Researcher: The target is the S4 RNA-binding domain of small ribosomal subunit protein uS4c from Porphyra purpurea. Its site spans an exposed strand, nearby loops and flanking helices.

Target sequence: MRLDNTIFRLGMAPTIPAARQLVNHGHICINGKVVSICSYQCKPGELITVKPQESSKQLVESYLA

Starting minibinder, 92 residues: PPPGEAYNLELGEEDGNYEALLHLKGKGFILFIMTKDEKILEKVIERTKKFFIEVKNMSEKEVRKEIMKFVKKVLKEEGDNVEIFVMHLPNQ

In silico complex, binder last:
């Protein structure tokens, strides 16, 4: 499953374009490393997180509000 | 009575997959489970519910370790029959 679709399906972003923006702008980490390729194929068992930076956290929080 | 306060569960179906989204409330961990076998989905959901209840009072750092071990174990046991994706959103 593409990373942008995974972000959307997991509920981190309200739309696919919003999920793409999160990925393209470097706000998403997989196993602690930034992945900015929206077509990245997420492997089962990988951990998806938000980059530990305040601007990244605030952006994701704004989507969840 | 169900242990609904420890987690939220959402069910779905798409493209021939049975799907479940389980959110460990208060810890910000979300598991998205996909399989083509409804019996596998039911089994994995039940295991995840019990697991979430067992870890709900642990620290986030400890829960993170236990979740990744749990997911690895399930994927190893079920092989290619199930996909599990894990997300962590602190404070959720």
């Amino acid at each position: 499953m593409r990373l942008d679709n995974t972000i959307f399906r997991l509920g981190m972003a309200p739309t696919i374009p919003a999920a793409r923006q999160l990925v393209n702008h470097g706000h998403i980490c997989i196993n602690g490393k930034v992945v900015s390729i929206c077509s990245y194929q997420c492997k089962p068992g990988e951990l998806i997180t938000v980059k530990p930076q305040e601007s990244s956290k605030q952006l994701v929080e704004s989507y969840l509000a | 009575p169900p242990p609904g306060e420890a987690y939220n569960l959402e069910l779905g179906e798409e493209d021939g997959n049975y799907e479940a989204l389980l959110h460990l409330k208060g810890k910000g961990f979300i598991l998205f489970i996909m399989t083509k076998d409804e019996k596998i989905l039911e089994k994995v959901i039940e295991r995840t519910k019990k697991f979430f209840i067992e870890v709900k009072n642990m620290s986030e750092k400890e829960v993170r370790k236990e979740i990744m071990k749990f997911v690895k174990k399930v994927l190893k046991e079920e092989g290619d029959n199930v996909e599990i994706f894990v997300m962590h959103l602190p404070n959720q």

Modeller: Every structure here is predicted, and every binding outcome is computed from those structures rather than measured. Each round is compared with the parent sequence, the best design up to that point.

Researcher: What do Phe32→Leu and Phe85→Tyr do in the binder's third and fourth strands?

Modeller: Predicted affinity rises, and both enter the parent sequence. Leu32 stays against target Arg9 and Leu10 but gives up Met1. Tyr85 keeps target Met1, Thr6 and Cys42 and adds Pro44. Wider coverage of that loop may help, though neither mutation is isolated.

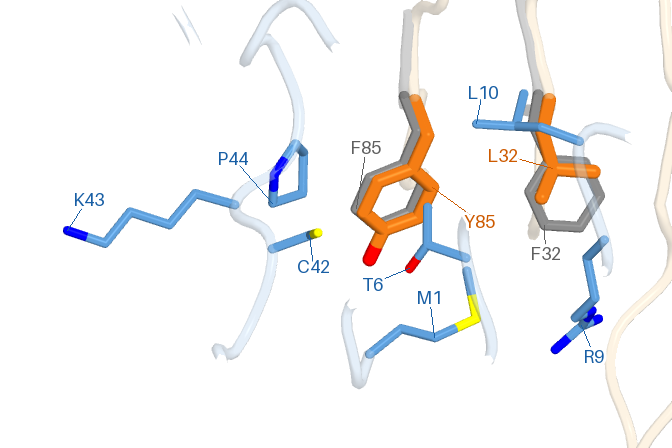
Phe32→Leu and Phe85→Tyr near target Met1, Arg9, Leu10 and Pro44, with old side chains gray, new ones orange and target residues blue. In every panel, a dashed line is a polar contact in that particular model; the description keeps to bonds found in a majority of the models.

Researcher: What about Glu14→Gly, Met34→Arg, Glu42→Asn and Arg64→Lys?

Modeller: The ranking hardly moves, so none is kept. In the first strand, Gly14 loses glutamate's salt bridge to target Arg9. In the third, Arg34 retains target Met1 but brings a like charge near Arg9. In the binder's helices, Lys64 preserves contact with target Leu47, while position 42 has no lasting contact either way.

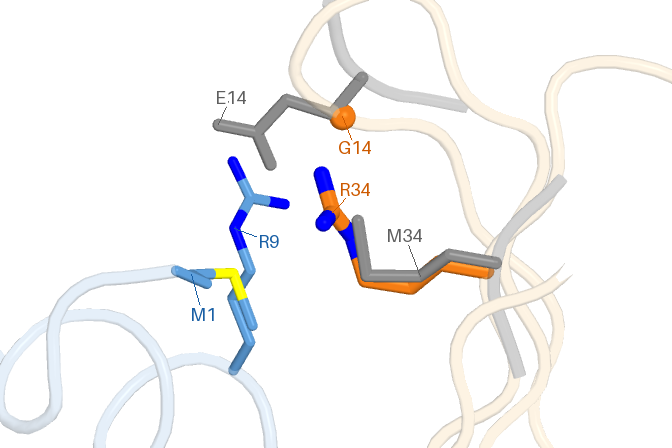
Met34→Arg and Glu14→Gly beside target Met1 and Arg9.

Researcher: How does Val86→Ile fare in the fourth strand?

Modeller: It gives a predicted gain and is carried forward. The backbone hydrogen bond to target Ile48 and the contact with Leu47 persist, and isoleucine also reaches Gly45. Its extra methyl group probably fills space beside the paired strands.

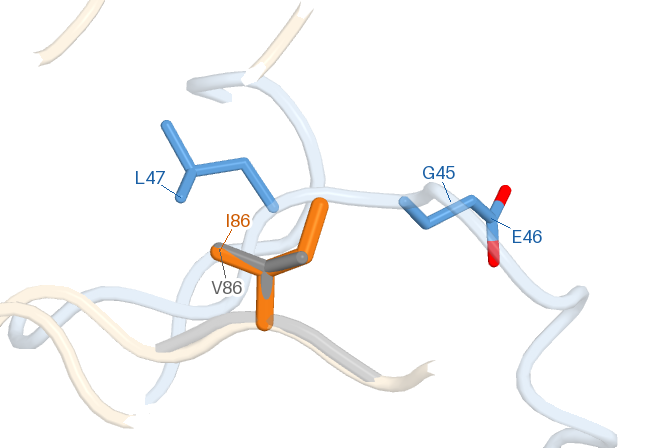
Val86→Ile beside target Gly45, Glu46 and Leu47.

Researcher: And Met34→Arg together with Ile86→Val?

Modeller: The pair ranks lower and is discarded. Val86 no longer reaches target Gly45, and Arg34 replaces methionine's contact with target Arg9 with a nearby positive charge. The previous round suggests that the shorter side chain at 86 contributes.

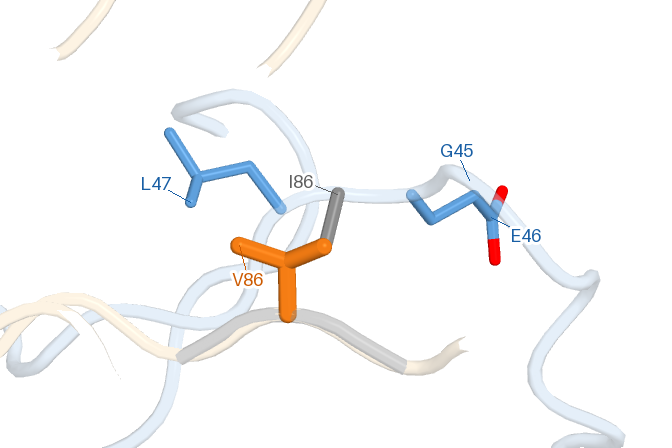
Ile86→Val near target Gly45 and Leu47.

Researcher: Further along the fourth strand, what does Leu89→Phe do?

Modeller: It is predicted to weaken binding, so leucine stays. Leucine touches target Met12 and Leu64, whereas the ring leaves Met12 and lies against Val50, Lys57, Val60, Glu61 and Leu64. Elsewhere, binder Gln92 loses target Leu64, while binder Ile30, Leu32 and Met87 gain contacts. Such broad coverage does not readily explain the loss.

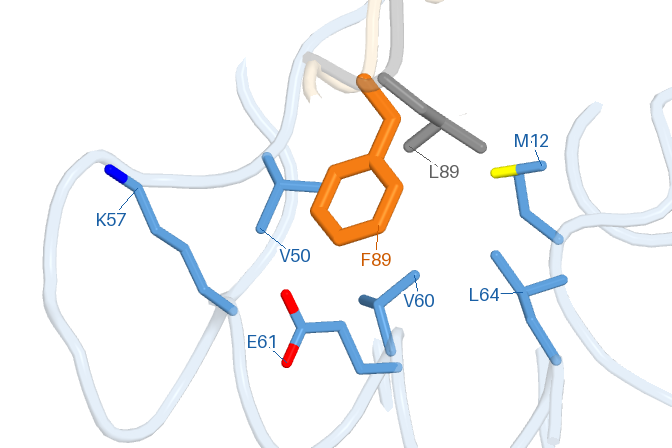
Leu89→Phe among target Met12, Val50, Lys57, Val60, Glu61 and Leu64.

Researcher: What follows from Glu14→Trp and Leu21→Tyr, in the first and second strands?

Modeller: Predicted affinity is about level, and the parent sequence stands. Trp14 rests against target Arg9, which glutamate only grazes in this model, and Tyr21 meets target Leu10 as leucine did. Binder Asn91 gains a hydrogen bond to target Glu61, but binder Tyr85 loses target Thr6. The added aromatic bulk seems to bring no net benefit.

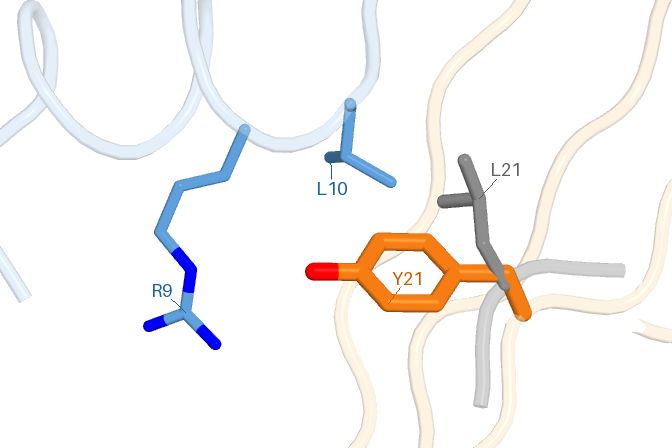
Leu21→Tyr beside target Arg9 and Leu10.

Researcher: What happens with Ile84→Gln and Ile86→Phe in the fourth strand?

Modeller: Predicted affinity falls sharply, and both are dropped. In the parent sequence, these positions make backbone hydrogen bonds to target Gly45 and Ile48. The variant cannot be placed reliably on the target, so its contacts are unknown. Losing strand-favoring, β-branched residues or crowding the interface with a ring might disrupt the pairing, but either mutation could be responsible.

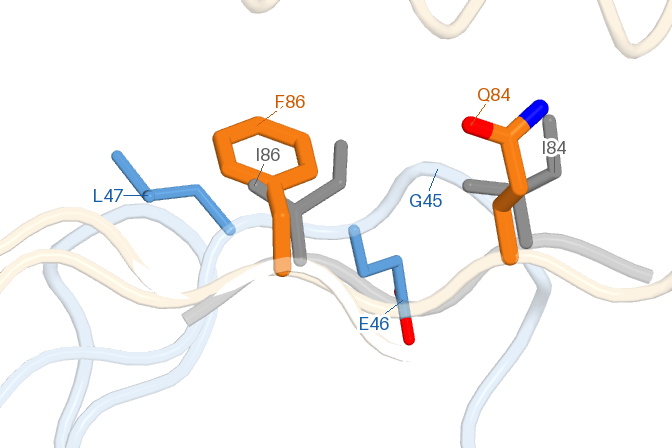
Ile84→Gln and Ile86→Phe with target Gly45, Glu46 and Leu47.

Researcher: How about Ile30→Arg in the third strand?

Modeller: The predicted effect is neutral, and it is not adopted. Arginine keeps the contact with target Leu10 and adds hydrogen bonds to the backbone of Leu10 and Gly11. Binder Leu89 also picks up target Val50 and Val60. The cost of restraining a flexible, charged side chain may offset these additions.

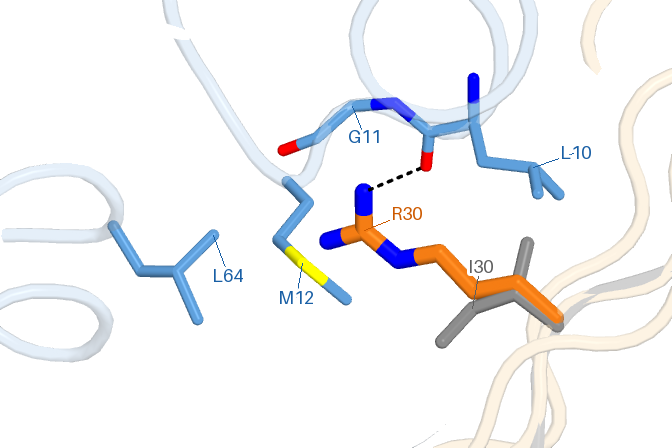
Ile30→Arg near target Leu10, Gly11 and Met12.

Researcher: What does Met34→Arg do alone?

Modeller: It ranks about the same, so methionine remains. Both residues touch target Met1, but arginine again sits near the like charge of Arg9. Binder Asn91 gains a hydrogen bond to target Glu61, and binder Tyr85 loses target Pro44. Any repulsion appears tolerable, which points to valine as the main cost in the earlier pair.

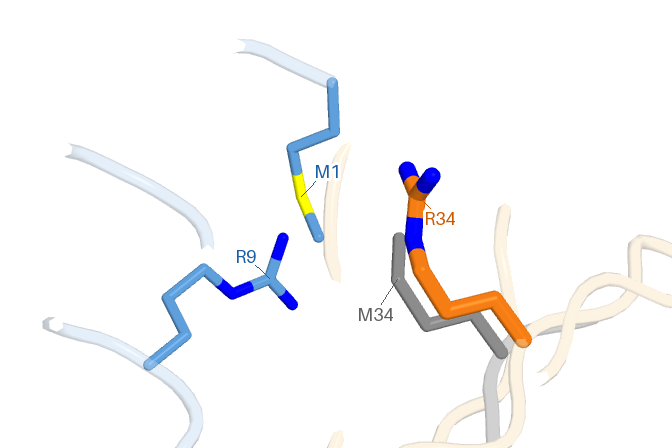
Met34→Arg beside target Met1 and Arg9.

Researcher: And Pro2→Asn, Ile30→Arg, Glu83→Gln and Leu89→Phe in one round?

Modeller: Together they are predicted to strengthen binding, and all four join the parent sequence. Arg30 again bonds to the backbone of target Leu10 and Gly11, and Phe89 trades target Met12 for Val50 and more of the helix from Lys57 to Leu64. Gln83 touches target Pro44 as glutamate did, and loop position 2 has no persistent contact before or after.

Alone, Arg30 was neutral and Phe89 unfavorable. They may complement each other, or removing the charge at 83 may matter, but this round cannot assign credit.

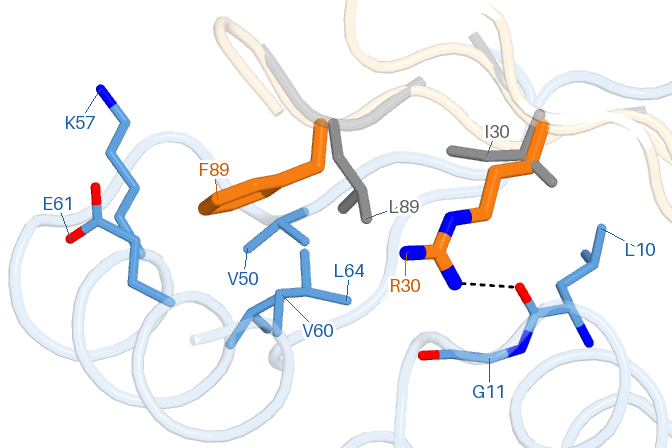
Ile30→Arg and Leu89→Phe with target Leu10, Gly11, Val50, Val60 and Leu64.

Researcher: What does Ile86→Val do in this background?

Modeller: The predicted effect is negative, so isoleucine is retained. Valine keeps target Leu47 and the backbone bond to Ile48 but loses Gly45. Binder Arg30 also loses its hydrogen bond to target Leu10, although some contacts appear elsewhere. This supports the idea that the extra methyl group improves the fit.

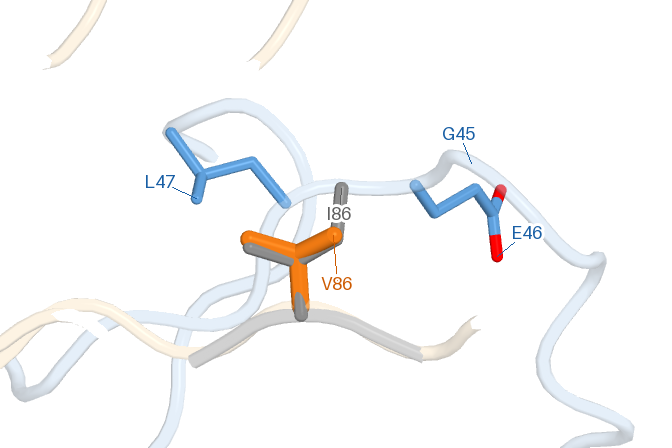
Ile86→Val alongside target Gly45, Glu46 and Leu47.

Researcher: How does Arg30→Val compare?

Modeller: It brings a predicted loss, and arginine stays. Valine still touches target Leu10, but its side chain cannot hydrogen-bond to the backbone there. Binder Gln92 also loses target Leu64. Arginine's bonds seem useful in this background, even though it was no better than isoleucine in the earlier one.

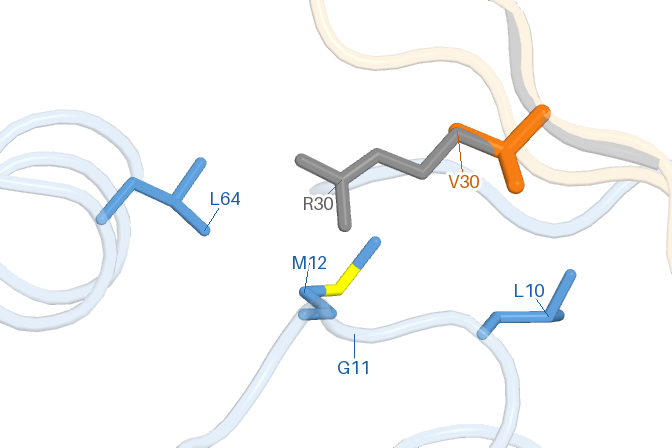
Arg30→Val near target Leu10, Gly11, Met12 and Leu64.

Researcher: What about Glu5→Leu, Glu10→Trp, Met34→Arg and Asp37→Ser?

Modeller: Predicted binding is essentially unchanged, and none is carried forward. Binder loop positions 5 and 37 and first-strand position 10 make no sustained target contact with either residue. Arg34 again keeps target Met1 and approaches Arg9, while small contact shifts elsewhere have no evident net effect.

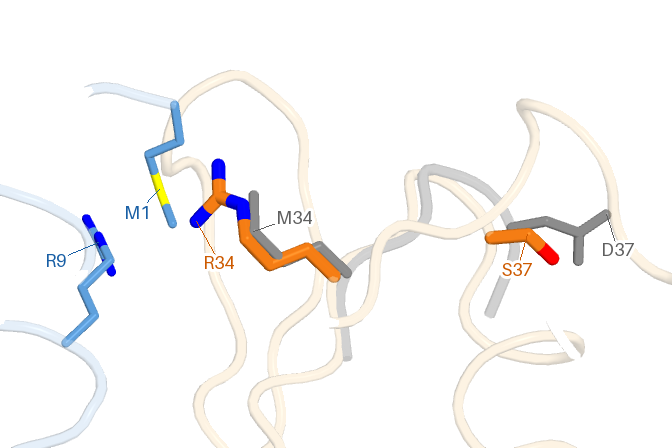
Met34→Arg and Asp37→Ser with target Met1 and Arg9.

Researcher: And Met34→Tyr?

Modeller: It ranks level with the parent sequence, which is kept. Tyrosine holds target Met1 but loses Arg9, while binder Glu19 and Leu32 settle against that arginine, perhaps compensating.

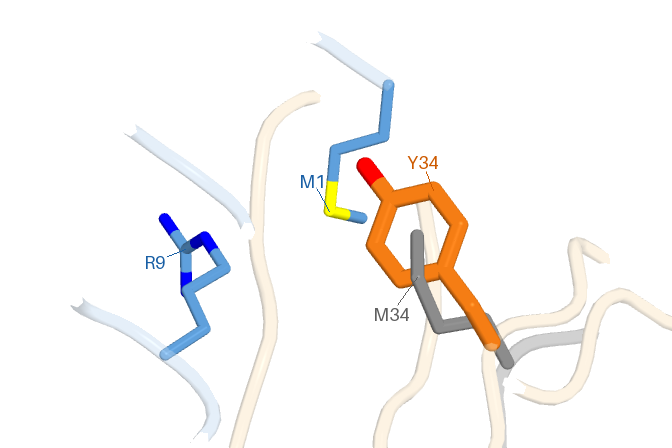
Met34→Tyr beside target Met1 and Arg9.

Researcher: Which design is best overall?

Modeller: The one from the tenth round, which ranks far higher than the start and has a confidently predicted interface. It carries Pro2→Asn, Ile30→Arg, Phe32→Leu, Glu83→Gln, Phe85→Tyr, Val86→Ile and Leu89→Phe.

Final sequence: PNPGEAYNLELGEEDGNYEALLHLKGKGFRLLIMTKDEKILEKVIERTKKFFIEVKNMSEKEVRKEIMKFVKKVLKEEGDNVQIYIMHFPNQ

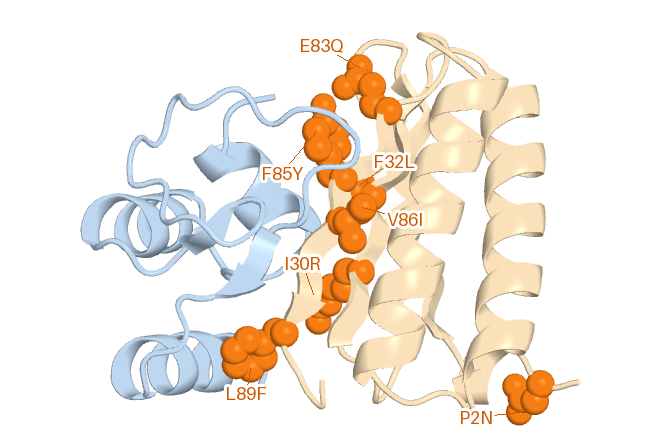
The whole final complex, with the target pale blue, the binder pale orange and side chains that differ from the start as orange spheres.

Researcher: What does this target want from a binder?

Modeller: The predictions favor a binder strand whose backbone at 84, 86 and 88 pairs with target Gly45 and Ile48. Isoleucine at 86 is the clearest side-chain preference. Around it, binder Leu21, Leu32 and Met87 give target Leu10 a nonpolar cover, while binder Arg64, Met68 and Leu75 enclose target Leu47 and Pro44. Tyr85 is favored together with Leu32, and binder Glu19 supplies a salt bridge to target Arg9.

Arginine at binder position 30, donating hydrogen bonds to the target backbone, and phenylalanine at 89, against the target helix, are favored as part of the combination with Asn2 and Gln83. Binder positions 14 and 34 tolerate varied side chains. The predictions argue against valine at 86, Gln84 combined with Phe86, introducing Phe89 alone, and replacing Arg30 with valine once that combination is in place.